User: What is the target, and where does the binder sit?

Reply: It is an antibiotic biosynthesis monooxygenase from the Terrabacteria group. The binder, an antibody Fv, is modelled against a helical surface and the neighbouring strand. All structures and changes in binding here come from computation, not measurement.

User: Here is the target: MEKFGLIGRLIAVPGKRDELAALLLDAAAAAESFDGCELYAVHVADDDPDGVWVTEVWRDAAAHQASLQLESTKAMIARGRALIAGFGESRKLRTLGGKGLS

And the starting antibody: VH: EVQLVQSGAEVKKPGESLKISCKGSGYTNKYYFIGWVRQMPGKGLEWMGDIYIEESRATYSEKFKVQVTISADKSISTAYLQWSSLKASDTAMYYCARRDVGGSEYRDNAFEYWGQGTLVTVSS VL: DIVMTQTPLSLSVTPGQPASISCRSSQSLLVDAYGNLLHWYLQKPGQSPQLLIYKASNRYSGVPDRFSGSGSGTDFTLKISRVEAEDVGVYYCSQSKQFPITFGQGTKVEIK

How are residues labelled?

Reply: H: and L: mark the heavy and light chains, each numbered sequentially. Residues without a prefix belong to the target. Each candidate is built on, and compared with, the best design so far, called the template.

User: What do L:Ala33Glu and L:Ser96Gln do?

Reply: The candidate ranks about level, so the template stays. L:Glu33 only grazes the target, as the alanine does. L:Gln96 loses the serine's backbone hydrogen bond with Arg81, while contacts with Leu83 and Ala85 appear elsewhere.

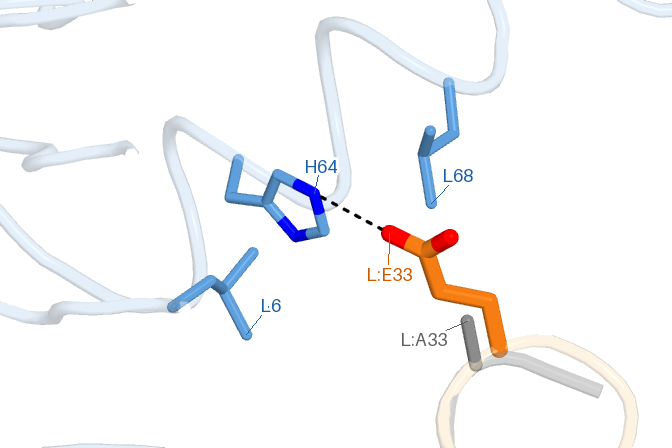
L:Ala33Glu near Leu6, His64 and Leu68, with the old binder overlaid on the new pose, the old side chain gray, the new one orange and target residues blue. Throughout, dashed lines are the polar contacts of just the one model drawn; the description keeps to bonds found in a majority of the models.

User: And H:Glu105Asp?

Reply: Computed binding is essentially unchanged, and the replacement is dropped. The shorter acid gives up only faint contacts with Gln65 and Leu68, and H:Ser104 gains a hydrogen bond to Gln65.

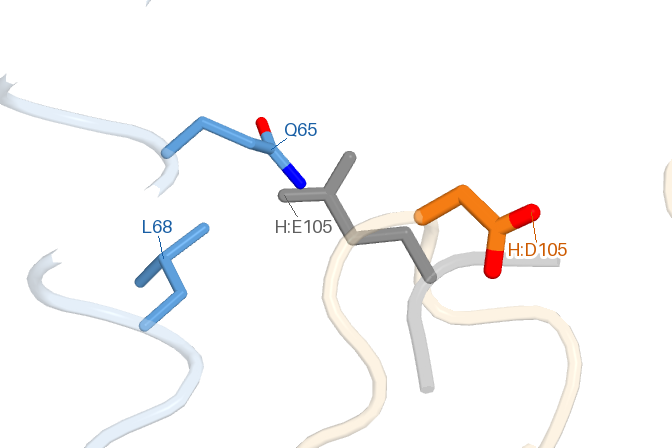
H:Glu105Asp with Gln65 and Leu68.

User: What about H:Arg107Thr, L:Asp32Glu and L:Phe99Leu together?

Reply: This is a better predicted binder and becomes the template. Neither residue at H:107 holds a steady contact. L:Glu32 stays against Ser90 and Arg91, without the aspartate's salt bridge. L:Leu99 keeps the backbone hydrogen bond with Ala85 and rests there instead of on Arg81. These contacts don't explain the gain, and no single replacement can be credited.

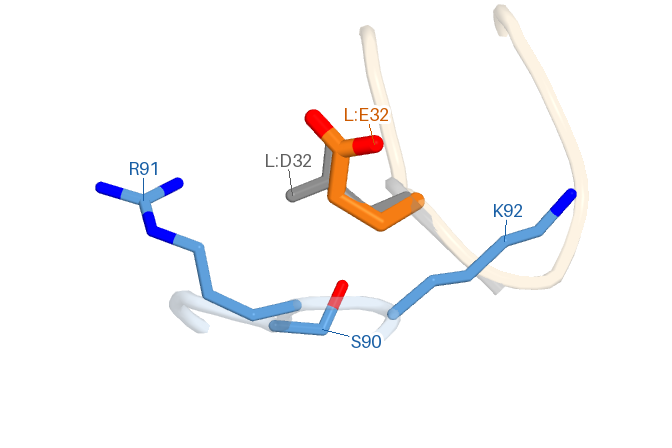
L:Asp32Glu beside Ser90, Arg91 and Lys92.

User: How does H:Arg99Tyr fare?

Reply: Predicted binding is stronger, so it is carried forward. The arginine has no stable contact in the template, whereas the tyrosine hydrogen bonds to Arg81. A neutral polar partner probably suits that positive side chain better than another positive charge.

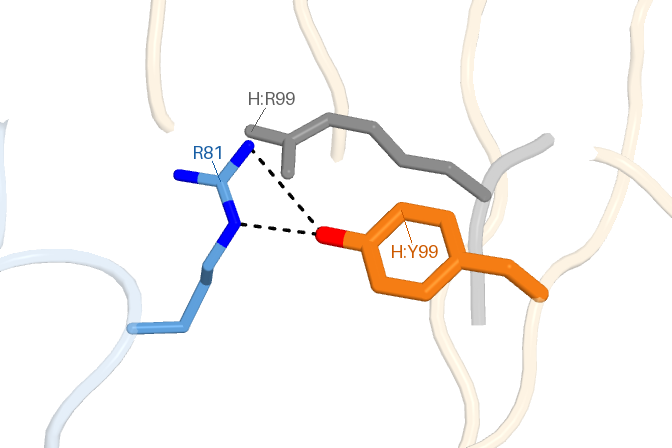
H:Arg99Tyr with Arg81.

User: What happens with H:Arg57Tyr and L:Ile101Tyr?

Reply: The pair ranks worse and is set aside. H:Tyr57 keeps the contact with Ala82, and L:Tyr101 turns a glancing contact with Arg81 into a hydrogen bond. However, Arg79 loses its contacts with H:Tyr52 and H:Glu55, including a salt bridge, which may outweigh the new bond.

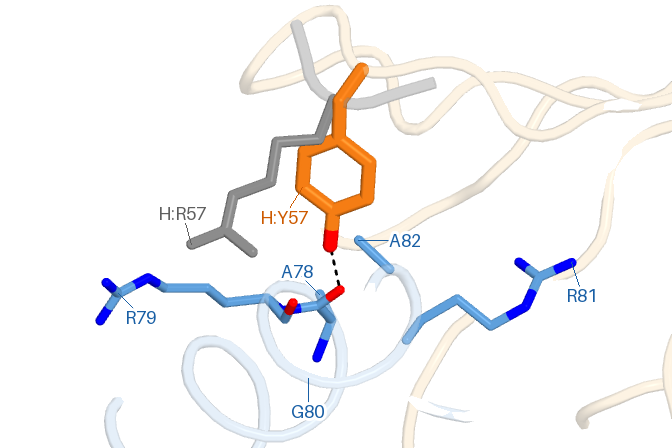
H:Arg57Tyr beside the stretch from Ala78 to Ala82.

User: And H:Phe33Tyr with L:Leu99Ile?

Reply: Computed binding goes down, so neither is kept. H:Tyr33 stays against Arg81 but exchanges packing against Ala78 for a hydrogen bond to its backbone. L:Ile99 holds Ala85 but lacks the Arg81 contact that leucine makes in the current template. Either loss could matter.

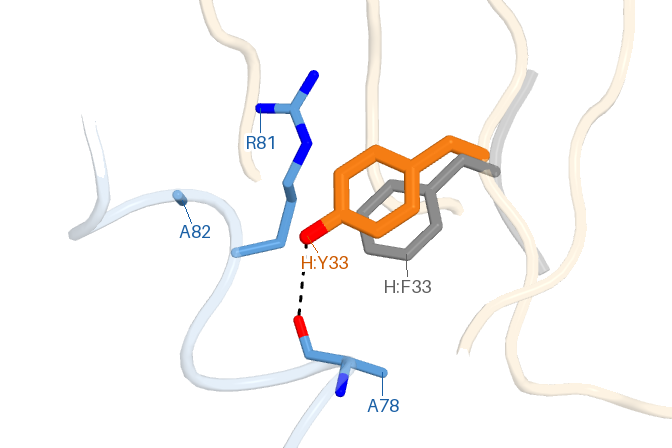
H:Phe33Tyr with Ala78, Arg81 and Ala82.

User: What does H:Tyr31Met do?

Reply: It scores below the template. The tyrosine hydrogen bonds to Glu71 and lies across Glu71, Lys74, Ala75 and Ala78. Methionine reaches only Lys74 and Ala75, and nearby packing around Ala78 and Arg79 loosens. A broad ring seems to cover this helix better than a flexible chain.

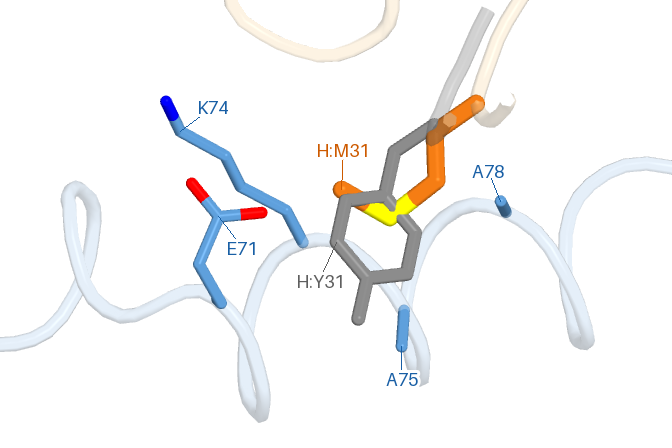
H:Tyr31Met with Glu71, Lys74, Ala75 and Ala78.

User: How about H:Tyr31Phe with H:Thr107Ile?

Reply: Predicted binding is about the same, and the template stands. H:Phe31 loses the hydrogen bond but still covers Glu71, Lys74 and Ala75, while H:107 remains without a steady partner. The ring may matter more than its hydroxyl, though new contacts elsewhere with Gln65 and Leu68 could mask a cost.

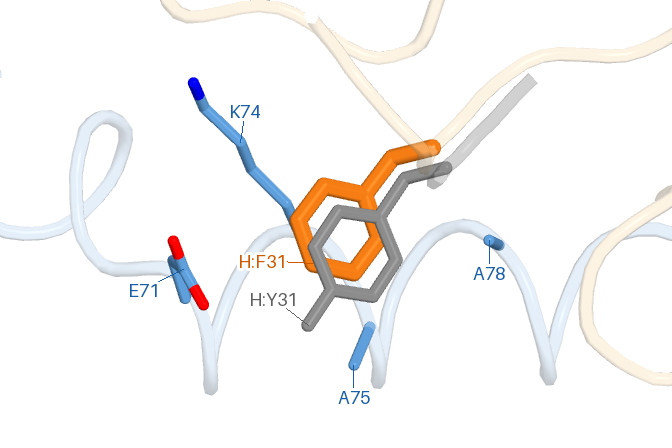
H:Tyr31Phe beside Glu71, Lys74, Ala75 and Ala78.

User: And H:Tyr31Leu with H:Phe33Gln?

Reply: This candidate is a far poorer predicted binder and is discarded. H:Leu31 loses Glu71, and both positions lose Ala78, although H:Gln33 still meets Arg81. L:Ala33 also loses a backbone hydrogen bond with Ser90. Removing both rings plausibly leaves the helix poorly covered, but their shares cannot be separated.

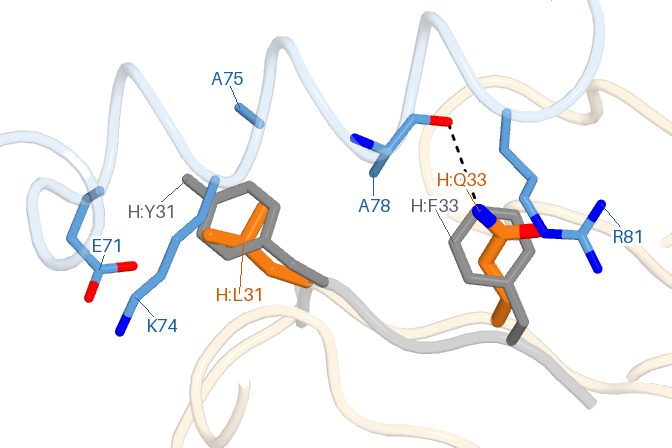
H:Tyr31Leu and H:Phe33Gln with Glu71, Lys74, Ala75, Ala78 and Arg81.

User: What comes of H:Gly102Leu and L:Leu99Asn?

Reply: They score roughly even with the template and are not adopted. H:102 trades a marginal contact with Gln69 for one with Ile77. L:Asn99 hydrogen bonds to Arg81 rather than simply resting against it. It also preserves the bond with Ala85, which uses only backbone atoms and survives every side chain tried here.

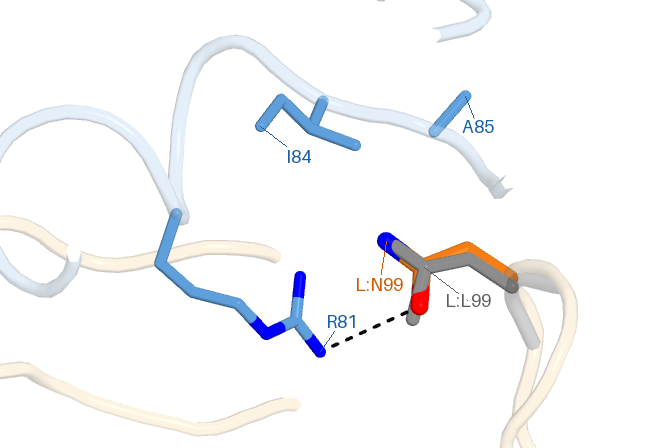
L:Leu99Asn with Arg81, Ile84 and Ala85.

User: What about H:Ser104Asp and H:Asn109Ile?

Reply: Computed binding goes up, making this the template. Neither residue at H:104 engages the target steadily, but H:Ile109 settles against Arg81, which the asparagine only skims. Arginine's hydrocarbon stem can suit such a nonpolar neighbour. H:Glu105 also gains contacts with Leu68 and Ile77, despite nearing the like-charged Glu56. The added packing may explain the result, though neither replacement is tested alone.

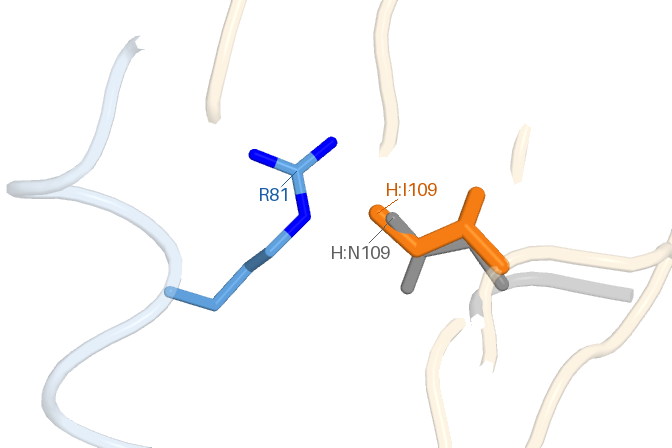
H:Asn109Ile beside Arg81.

User: How do H:Tyr106Phe and L:Ser96Val fare?

Reply: The candidate ranks better, and both enter the template. H:Phe106 keeps the tyrosine's contacts with Leu10, Ile77, Gly80, Ile84 and Phe87, and adds Met76. L:96 only brushes Phe87 either way, and L:Glu32 loses its backbone hydrogen bond with Ser90. Such a hydrophobic pocket may prefer a ring with no hydroxyl to bury, although the valine could also contribute.

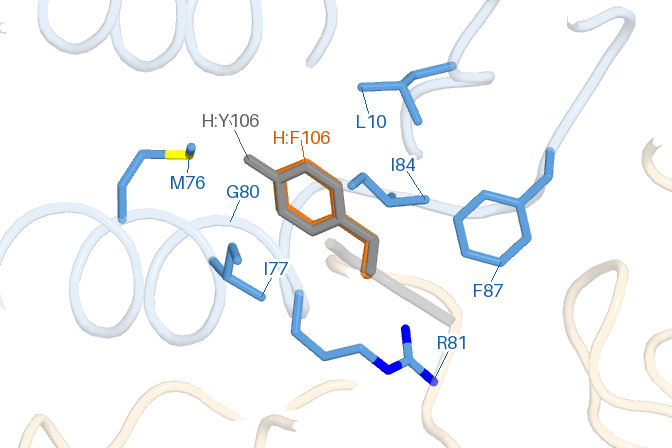
H:Tyr106Phe among Leu10, Met76, Ile77, Gly80, Arg81, Ile84 and Phe87.

User: And H:Ile109Thr with L:Glu32Asp?

Reply: Predicted binding is weaker, so the template holds. The smaller, more polar threonine gives up the isoleucine's packing against Arg81 and Phe87. L:Asp32 gains backbone hydrogen bonds with Ser90 and Lys92 but lacks the Arg91 salt bridge that glutamate makes in this template. Aspartate forms that bridge in the starting design, so its shorter reach is unlikely to be the whole explanation.

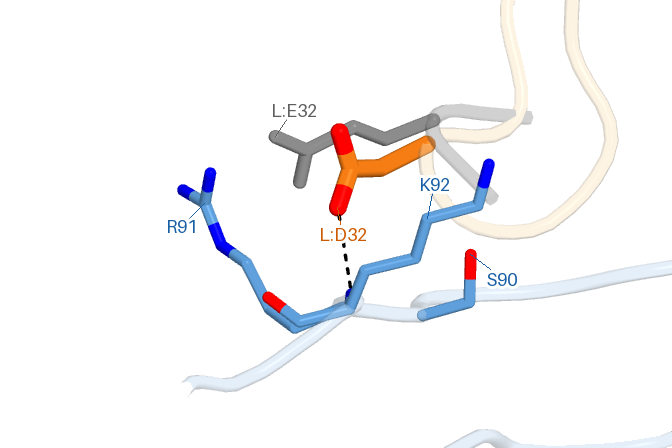
L:Glu32Asp with Ser90, Arg91 and Lys92.

User: What do H:Arg57Lys and H:Tyr99Arg do?

Reply: Together they score below the template and are dropped. H:Lys57 leaves Arg79 and only grazes Glu19 and Ala82. H:Arg99 replaces the hydrogen bond to Arg81 with a nearby like charge. Repulsion there would fit the earlier result for H:Arg99Tyr alone, though the lysine may add a cost.

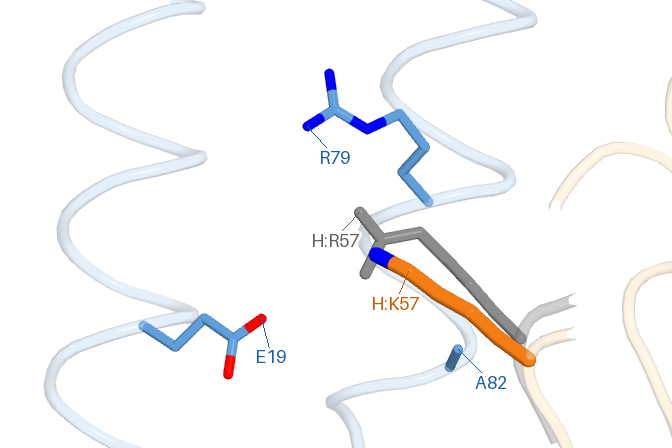
H:Arg57Lys with Glu19, Arg79 and Ala82.

User: And H:Tyr52Lys?

Reply: Computed binding goes down sharply, so the tyrosine stays. Its ring lies against Ala78 and Arg79, which lysine hardly reaches. Arg79 also loses its salt bridge with H:Glu55 and its contact with H:Arg57. The likely cause is losing a flat packing surface while placing a positive charge near an arginine.

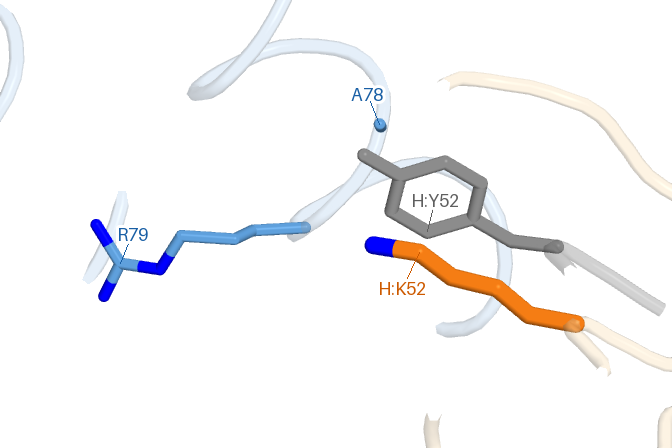
H:Tyr52Lys beside Ala78 and Arg79.

User: Which design is best overall?

Reply: The last template, which carries H:Arg99Tyr, H:Ser104Asp, H:Tyr106Phe, H:Arg107Thr, H:Asn109Ile, L:Asp32Glu, L:Ser96Val and L:Phe99Leu. It ranks far better than the start, and its interface is predicted with confidence.

Its sequence is: VH: EVQLVQSGAEVKKPGESLKISCKGSGYTNKYYFIGWVRQMPGKGLEWMGDIYIEESRATYSEKFKVQVTISADKSISTAYLQWSSLKASDTAMYYCARYDVGGDEFTDIAFEYWGQGTLVTVSS VL: DIVMTQTPLSLSVTPGQPASISCRSSQSLLVEAYGNLLHWYLQKPGQSPQLLIYKASNRYSGVPDRFSGSGSGTDFTLKISRVEAEDVGVYYCSQVKQLPITFGQGTKVEIK

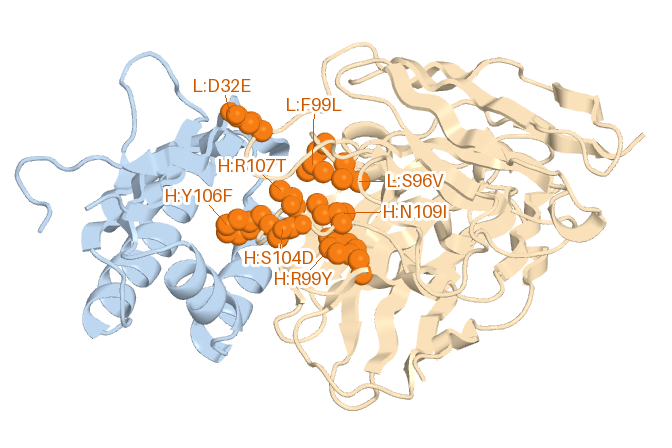
The final complex, with the target pale blue, the binder pale orange and side chains that differ from the start as orange spheres.

User: What does this target want from a binder?

Reply: The predictions favor aromatic rings at H:31, H:33 and H:52 along the helix from Glu71 to Arg81. Around Arg81 they favor a neutral hydrogen bonding partner, H:Tyr99. They also appear to favor nonpolar packing from H:Ile109 and from H:Phe106 in the hydrophobic pocket, though both arrive in paired replacements.

In the final model, acids meet the target's arginines: H:Asp50 pairs with Arg81, H:Glu55 with Arg79 and L:Glu32 with Arg91. L:Lys97 and L:Leu99 hold the strand through backbone hydrogen bonds to Phe87 and Ala85.

The predictions argue against positive charges at H:52 and H:99, removing the rings that cover the helix, and giving up established packing for an extra hydrogen bond.